# Reading the interface of a minibinder against a Malassezia Cx9C protein

The target is the IMS import disulfide relay-system CHCH-CHCH-like Cx9C domain-containing protein from Malassezia, possibly just one domain of it: MENAMETVGRNCATEMANFERCIVANKGDGSKCAEAQQALGQCAARAVPLLQAVKEQCGPAIRAYDSCMQRNAQKSDDELTEACTPMLRELWACTERVKAETSS

The starting design is a 92-residue minibinder: DEIKRSLEQFLKDFREKLKENPDDPEAVEEIKKALEKFLREVVDSPDLSREEKMEIYIKIRREAKRIGKDKNADGVYLLVEFVLEMFGLVLF

Predicted complex (target, then binder):
């Protein structure tokens, strides 16, 4: 079964390489690579329709997970995982629902 | 338990790779490939519960953020987030 990284590697090789080269050229400073990052993200969403559908339909779950990780950034590893596992669970549940809808 | 020990070894290797020069294109590619390989083992593991897989994803993301801040190298953290997103949001 092909995963999304394999699909991106085949269909977005240029965009991935551009992003990696930008990171290297800027000595790891990703803030200077926003255009390359955006281009990779757009290519990935085109190459993996499930990713686009998840971004469209699971936005609240994505934001809840990202926000939880940010709010708990100063916590211990155990406290962070306890606080944020429910948000990731909801995100993956939403992803599975979207996947089931596109497979029927 | 084997996957938990593998996580500890992965994080140790990950930190050591990032101590190397982050402006080395081979180091960036090695980090990406090591993460892809490890996440495939996690996804395919019959020994991990869903909850354990989620905890691993969170810990990897946390560790990448710590290392990116320490090295002023958040570009690698962004790359790690992208890989985690692909394995976590669109698993097949």
């Amino acid at each position: 079964m092909e995963n999304a990284m394999e699909t991106v590697g085949r269909n977005c090789a240029t965009e991935m390489a551009n992003f990696e080269r930008c990171i290297v050229a800027n000595k790891g400073d990703g803030s200077k690579c926003a255009e390359a990052q955006q281009a990779l993200g757009q290519c990935a969403a085109r190459a993996v329709p499930l990713l686009q559908a998840v971004k469209e339909q699971c936005g609240p779950a994505i934001r809840a997970y990202d926000s939880c990780m940010q709010r708990n950034a100063q916590k211990s590893d155990d406290e962070l995982t306890e606080a944020c596992t429910p948000m990731l669970r909801e995100l993956w549940a939403c992803t599975e629902r979207v996947k089931a809808e596109t497979s029927s | 338990d084997e996957i938990k020990r593998s996580l500890e070894q992965f994080l140790k290797d990950f930190r050591e790779k990032l101590k190397e020069n982050p402006d080395d294109p081979e180091a960036v590619e090695e980090i990406k490939k090591a993460l892809e390989k490890f996440l495939r083992e996690v996804v395919d593991s019959p020994d991990l519960s869903r909850e354990e897989k989620m905890e691993i994803y969170i810990k990897i993301r946390r560790e990448a953020k710590r290392i990116g801040k320490d090295k002023n190298a958040d570009g690698v953290y962004l790359l790690v987030e992208f890989v985690l997103e692909m394995f976590g949001l669109v698993l097949f």

The site is mostly helical. The binder's third helix lies against target residues Tyr65, Met69, Leu80, Leu88 and Trp92, with acidic Asp66 and Asp77 alongside. Its fourth helix runs from the target loop around Gly28 toward Met5 and Leu51, while its second passes target Glu20 and Val24.

Nothing here is measured: every structure and every effect on binding is a prediction. Each round mutates the incumbent, the best design so far, and is compared with it. Mutated residues always belong to the binder, and the residues they touch to the target.

## The Trp92 face and the Gly28 loop

Round 1 combines Lys32→Ser and Met54→Ile. Lys32 forms a salt bridge with target Glu20, and Met54 lies against Thr85, Leu88, Arg89 and Trp92. The variant is predicted to bind far more weakly and is dropped. It has no reliable pose, so the lost charge pair cannot be weighed against the stiffer, branched side chain at 54.

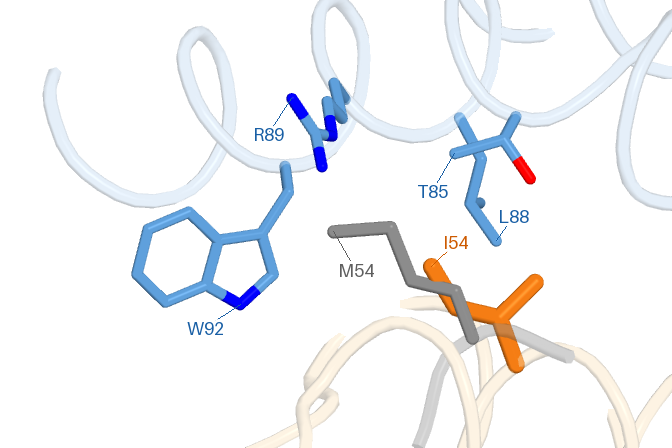
Met54→Ile near Thr85, Leu88, Arg89 and Trp92, with the old side chain gray, the new one orange and target residues blue. Throughout, dashed lines are the polar contacts of just the one model drawn; a bond that most other predictions lack is treated as absent in the text.

Round 2 tries Ala73→Phe, in a binder loop resting on target Gly28. The mutation is predicted to be neutral. The ring reaches Ile23 and Lys27, but binder Asp23 and Leu79 lose contacts, perhaps cancelling the gain. Like every neutral change here, it is not kept.

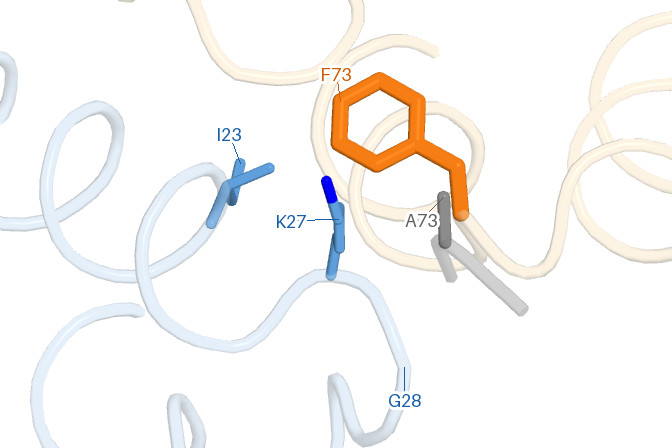
Ala73→Phe beside target Ile23, Lys27 and Gly28.

In round 3, Arg50→Ile replaces a residue that only grazes target Trp92 and Glu96. Predicted binding holds steady. Isoleucine settles against Trp92, but this extra nonpolar contact apparently adds little.

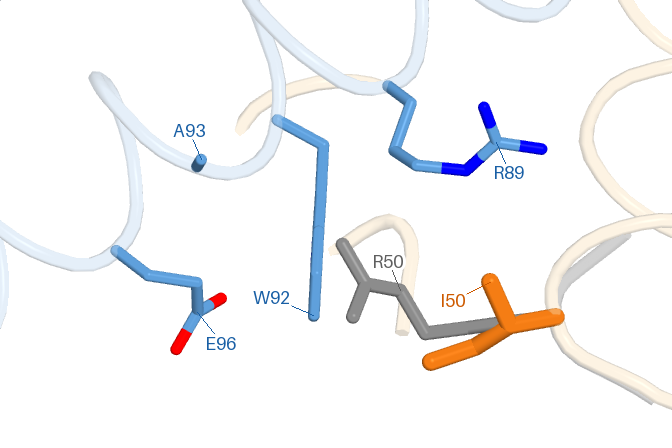
Arg50→Ile with target Arg89, Trp92 and Glu96.

Round 4 pairs Arg62→Tyr with Leu89→Glu. Arg62 hydrogen-bonds to the target backbone at Asn72, Ala73 and Lys75, pairs with Asp77 and leans on Leu80. Leu89 touches target Leu51 and Leu91. The result, a far poorer predicted binder, is discarded. No dependable pose emerges, but either mutation could hurt: tyrosine cannot reproduce arginine's polar network, and glutamate puts a charge among leucines.

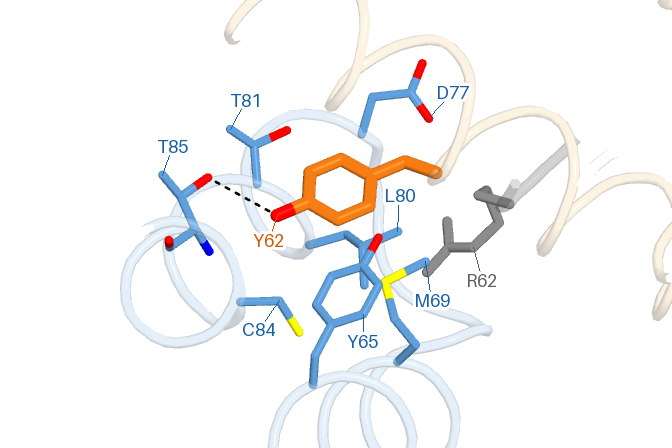
Arg62→Tyr near target Met69, Asp77 and Leu80.

Round 5 makes Met54→Asn alone, at the patch formed by target Thr85, Leu88, Arg89 and Trp92. The variant is predicted to bind about as well as the incumbent. Asparagine keeps Leu88 and hydrogen-bonds to Tyr65, which may offset the lost packing. Methionine is evidently dispensable here.

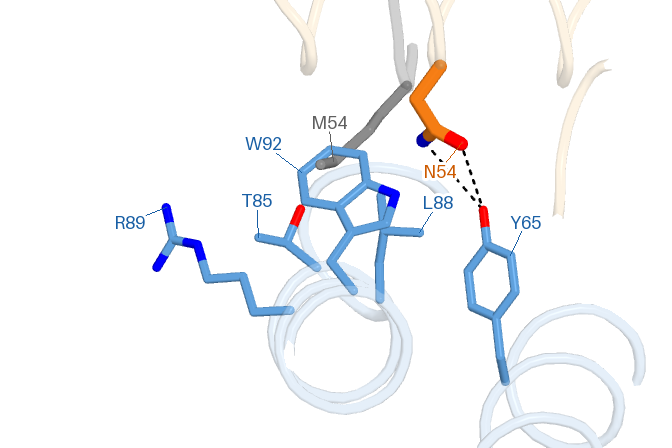
Met54→Asn among target Tyr65, Leu88 and Trp92.

Round 6 introduces Lys53→Asp and Gly75→Asp. Lys53 lies on target Trp92, and Gly75 shares a backbone hydrogen bond with Gly28. Together they are predicted to be strongly deleterious and are rejected. Without a trustworthy pose, the cause is uncertain. Aspartate at 75 might crowd a close backbone approach near acidic target Asp29, while at 53 it offers little to lay against a ring.

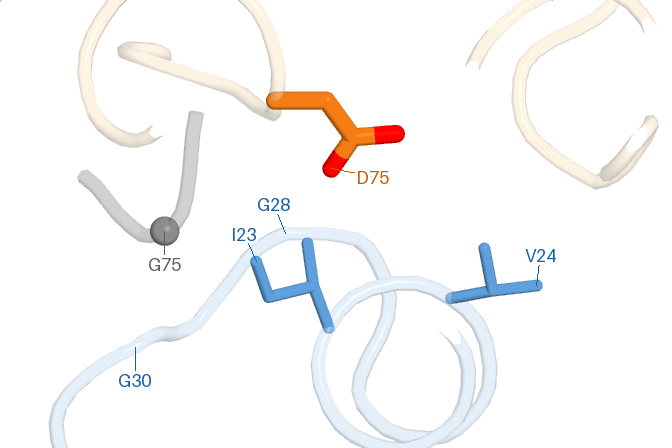
Gly75→Asp, laid onto the earlier design's pose, near target Ile23, Val24, Gly28 and Gly30.

Round 7 changes the binder's terminal residue, which brushes target Lys99, with Phe92→Leu. Binding is predicted to be essentially unchanged. Leucine finds the target's Trp92, and the chain end seems able to accommodate either hydrophobic side chain.

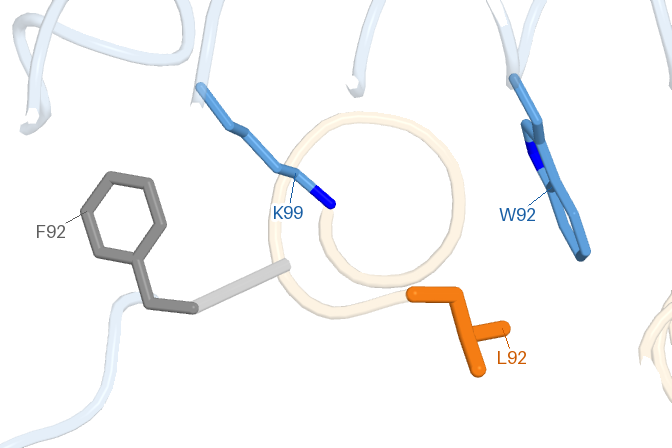
Phe92→Leu near target Trp92 and Lys99, with the old binder laid onto the new pose.

## The Tyr65–Leu88 pocket and its surroundings

Round 8 brings Ile58→Met and Arg66→Asn. Ile58 nestles among target Tyr65, Met69, Leu80, Thr81, Cys84, Thr85 and Leu88, and Arg66 pairs with Asp77. This design is predicted to bind more weakly, so the incumbent stays. Methionine misses Tyr65 and Leu80, and asparagine gives up the salt bridge. A looser fit in the pocket is plausible, though the two effects are not separated.

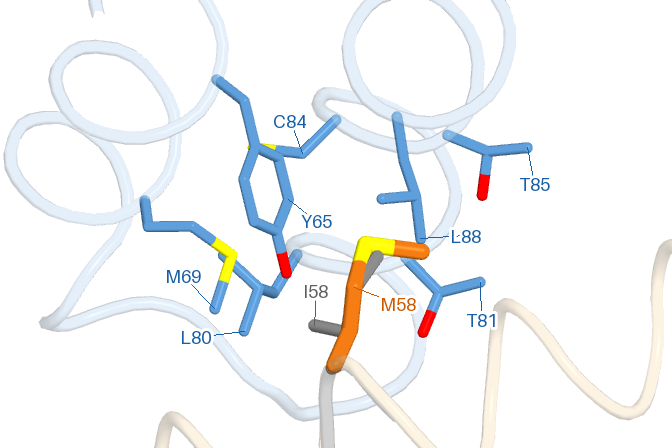
Ile58→Met among target Tyr65, Met69, Leu80 and Leu88.

Round 9 revisits the contact with target Gly28 through Ala73→Asn. The predicted effect is neutral. Asparagine still rests on Gly28. With small, aromatic and polar residues faring alike, position 73 looks permissive.

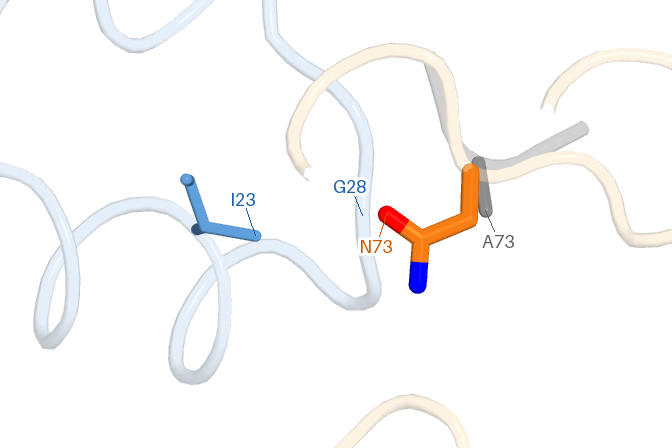
Ala73→Asn beside target Ile23 and Gly28.

Round 10 combines Met54→Phe, on the target's Leu88 and Trp92 patch, with Arg66→Gln, at the salt bridge to Asp77. The pair is neither a better nor a poorer predicted binder. Phenylalanine contacts Tyr65, Thr81 and Leu88, while glutamine has no lasting partner. Unless the ring compensates, that salt bridge is expendable, which points suspicion in round 8 toward Ile58→Met.

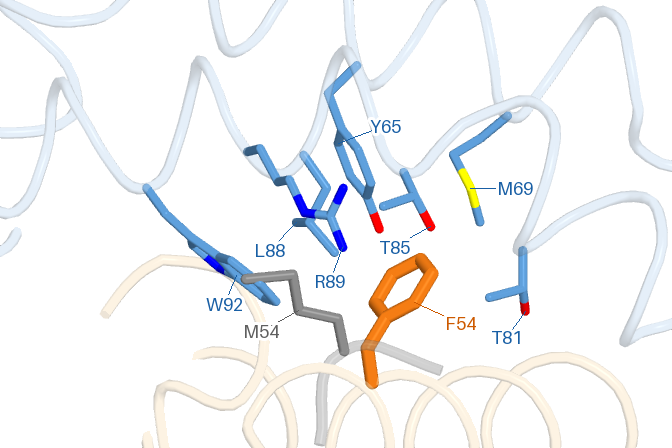
Met54→Phe with target Tyr65, Thr81, Leu88 and Trp92.

Round 11 tests Arg61→Trp with Gly88→Ile. Arg61 pairs with target Asp66 and lies on Met69, while Gly88 makes a backbone hydrogen bond to Trp92. The combination is predicted to be neutral. Tryptophan keeps Met69 but loses the salt bridge. Isoleucine retains the backbone bond and adds packing against Tyr65, Leu88 and Trp92, so a gain may be masking a loss.

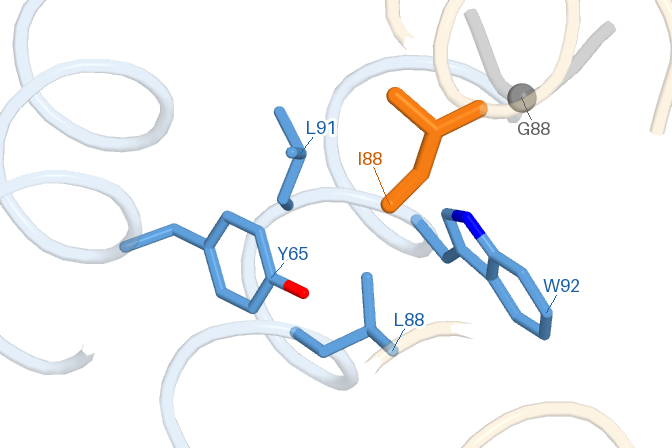
Gly88→Ile near target Tyr65, Leu88, Leu91 and Trp92.

Round 12 makes Tyr57→Trp, exchanging the aromatic residue that rests on target Trp92. The variant is predicted to bind more tightly and becomes the incumbent. The partner is still Trp92, which the larger ring probably covers better. Binder Phe92 also gains a contact with target Glu96, so small shifts elsewhere may contribute.

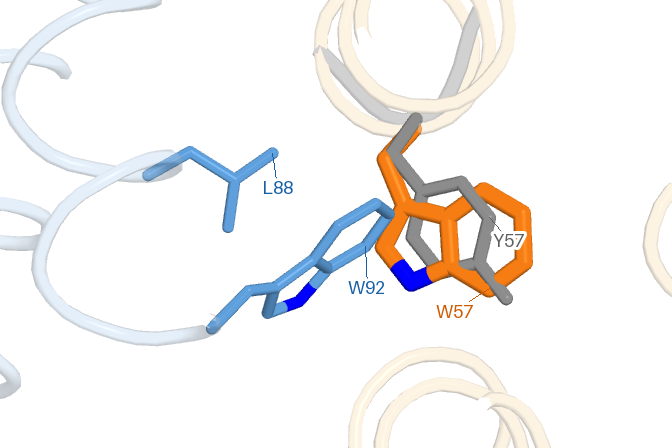
Tyr57→Trp beside target Leu88 and Trp92.

Round 13 applies Arg61→Trp by itself, replacing the partner of target Asp66 and Met69. It is predicted to be strongly deleterious and is not kept. Tryptophan now touches Tyr65 instead, and the binder's hold on the distant Gly28 loop loosens. Losing the salt bridge while adding bulk may unsettle the pose. Gly88→Ile could have compensated in round 11, although that design also still had Tyr57.

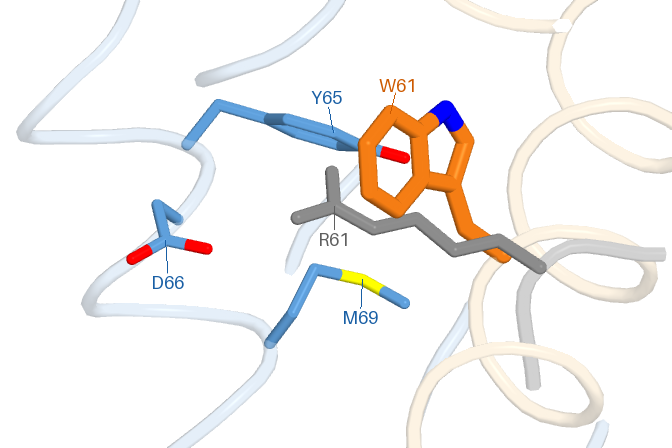
Arg61→Trp with target Tyr65, Asp66 and Met69.

## The target's N-terminal end and Leu51

Round 14 joins Asp24→Lys, at a residue scarcely reaching target Val24, with Phe87→Tyr, at one lying on Met5. The pair is predicted to be beneficial, and both mutations pass into the new incumbent. Their partners are unchanged, though binder Arg61 gains target Tyr65. Lysine might suit the nearby acidic surface, or tyrosine a partly exposed edge, but the contacts neither explain the gain nor assign it.

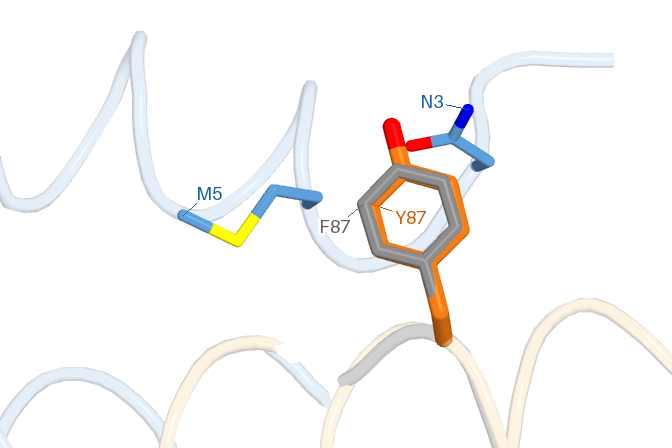
Phe87→Tyr near target Asn3 and Met5.

Round 15 couples Arg61→Trp with Leu91→His. In the incumbent, Arg61 contacts target Tyr65, Met69 and Asp66, and Leu91 lies on Trp92. The variant is a poorer predicted binder and is set aside. Tryptophan retains only Met69, while histidine leaves Trp92 for Asn3 and a hydrogen bond to the Ala4 backbone. Given round 13, losing Arg61 is the likelier cause.

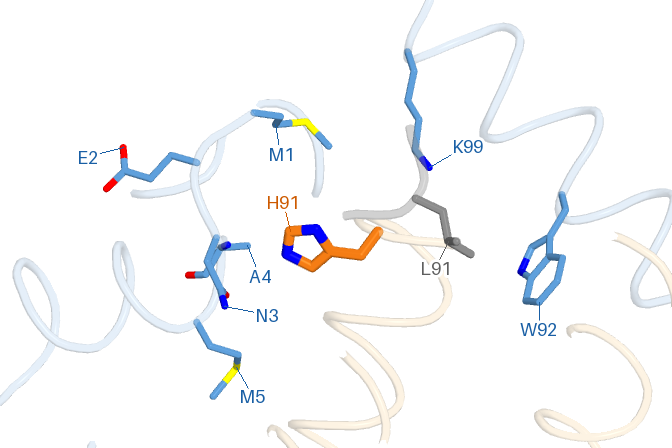
Leu91→His with target Asn3, Ala4 and Trp92.

In round 16, Leu89→Tyr alters a residue now tucked against target Ala4, Leu50 and Leu51. The mutant is predicted to bind more weakly, leaving the incumbent in place. Tyrosine keeps Leu51 and reaches Val54, Ile62, Leu91 and Thr95, but binder Glu85 loses both Leu51 and its salt bridge to Lys55. The ring probably makes room for itself at a neighbor's expense.

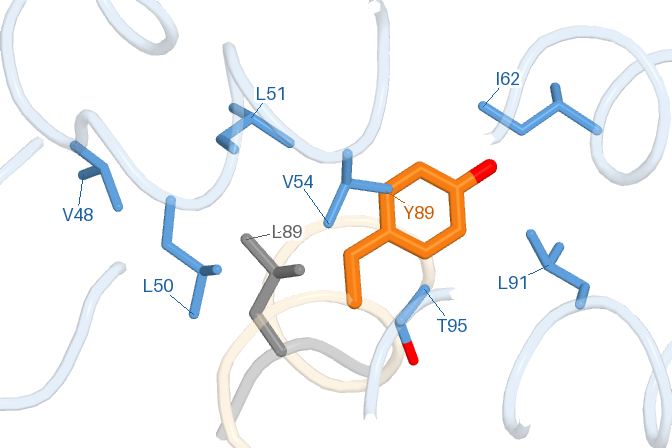
Leu89→Tyr among target Leu50, Leu51, Val54, Ile62 and Leu91.

## The Asp77 rim

Round 17 combines Arg62→His and Leu91→His. Arg62 engages target Asp77, Leu80 and the backbone of Asn72, Ala73 and Lys75, while Leu91 touches Trp92. Predicted binding is weaker, and neither mutation is kept. His62 preserves much of the network but misses Asn72 and has a hydrogen bond in place of the Asp77 salt bridge. His91 again moves to Asn3 and Ala4. Either change could contribute.

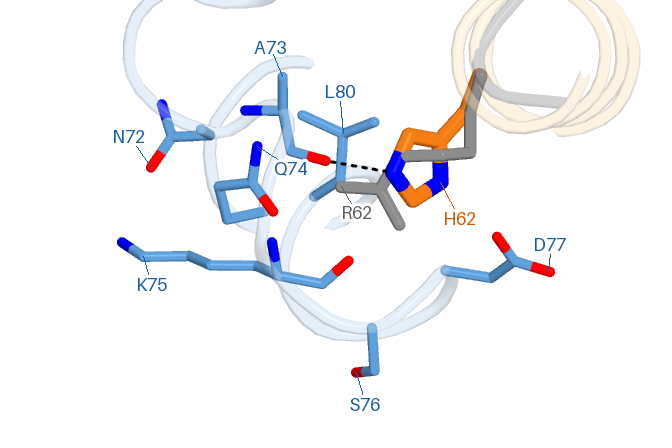
Arg62→His near target Asn72, Ala73, Lys75, Asp77 and Leu80.

Round 18 pairs Arg62→His, at the same Asp77 and backbone network, with Glu63→Arg, where the binder has no stable target contact. The combination is predicted to be deleterious and is rejected. Arg63 forms a salt bridge with Asp77, but binder Arg66 loses its own, and His62 again misses Asn72. A nearby positive charge seems unable to replace arginine's reach at 62, although that position is never mutated alone.

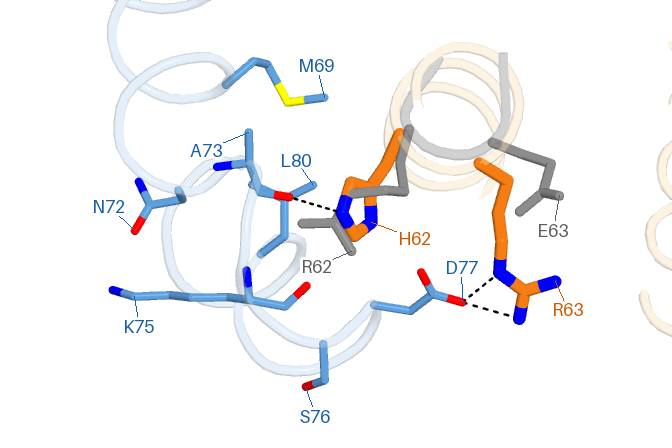
Arg62→His and Glu63→Arg with target Asn72, Lys75, Asp77 and Leu80.

## What this target wants

The best design overall is the round 14 incumbent, carrying Asp24→Lys, Tyr57→Trp and Phe87→Tyr: DEIKRSLEQFLKDFREKLKENPDKPEAVEEIKKALEKFLREVVDSPDLSREEKMEIWIKIRREAKRIGKDKNADGVYLLVEFVLEMYGLVLF

It is predicted to bind far more tightly than the start, with a confidently modelled interface.

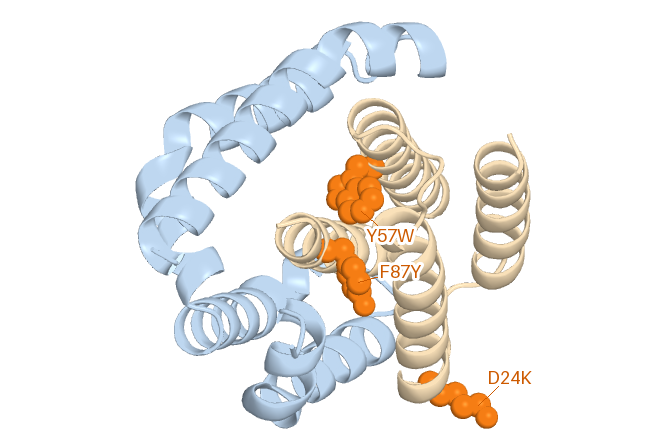
The whole final complex, with the target pale blue, the binder pale orange and side chains that differ from the start as orange spheres.

On the binder's third helix, the predictions favor tryptophan at 57 against target Trp92, isoleucine at 58 in the pocket between Tyr65 and Leu88, and arginines at 61 and 62 facing Asp66 and Asp77. The evidence for 58 and 62 comes only from paired mutations.

On the fourth helix, they favor leucine at 89 beside target Leu51, and Tyr87 in combination with the binder's loop residue Lys24. Binder Phe82 sits among target Met5, Val8, Met16, Leu40 and Ala44 and looks central, though it is untested. Binder positions 50, 54, 73 and 92, and probably 66, accept some substitutions without predicted gain.

The predictions argue against tryptophan alone at binder position 61 and tyrosine at 89, and more tentatively against acidic residues at 53, 75 or 89 and rings at 62. Above all, they favor additions that preserve the existing fit, since new contacts often come at the cost of old ones.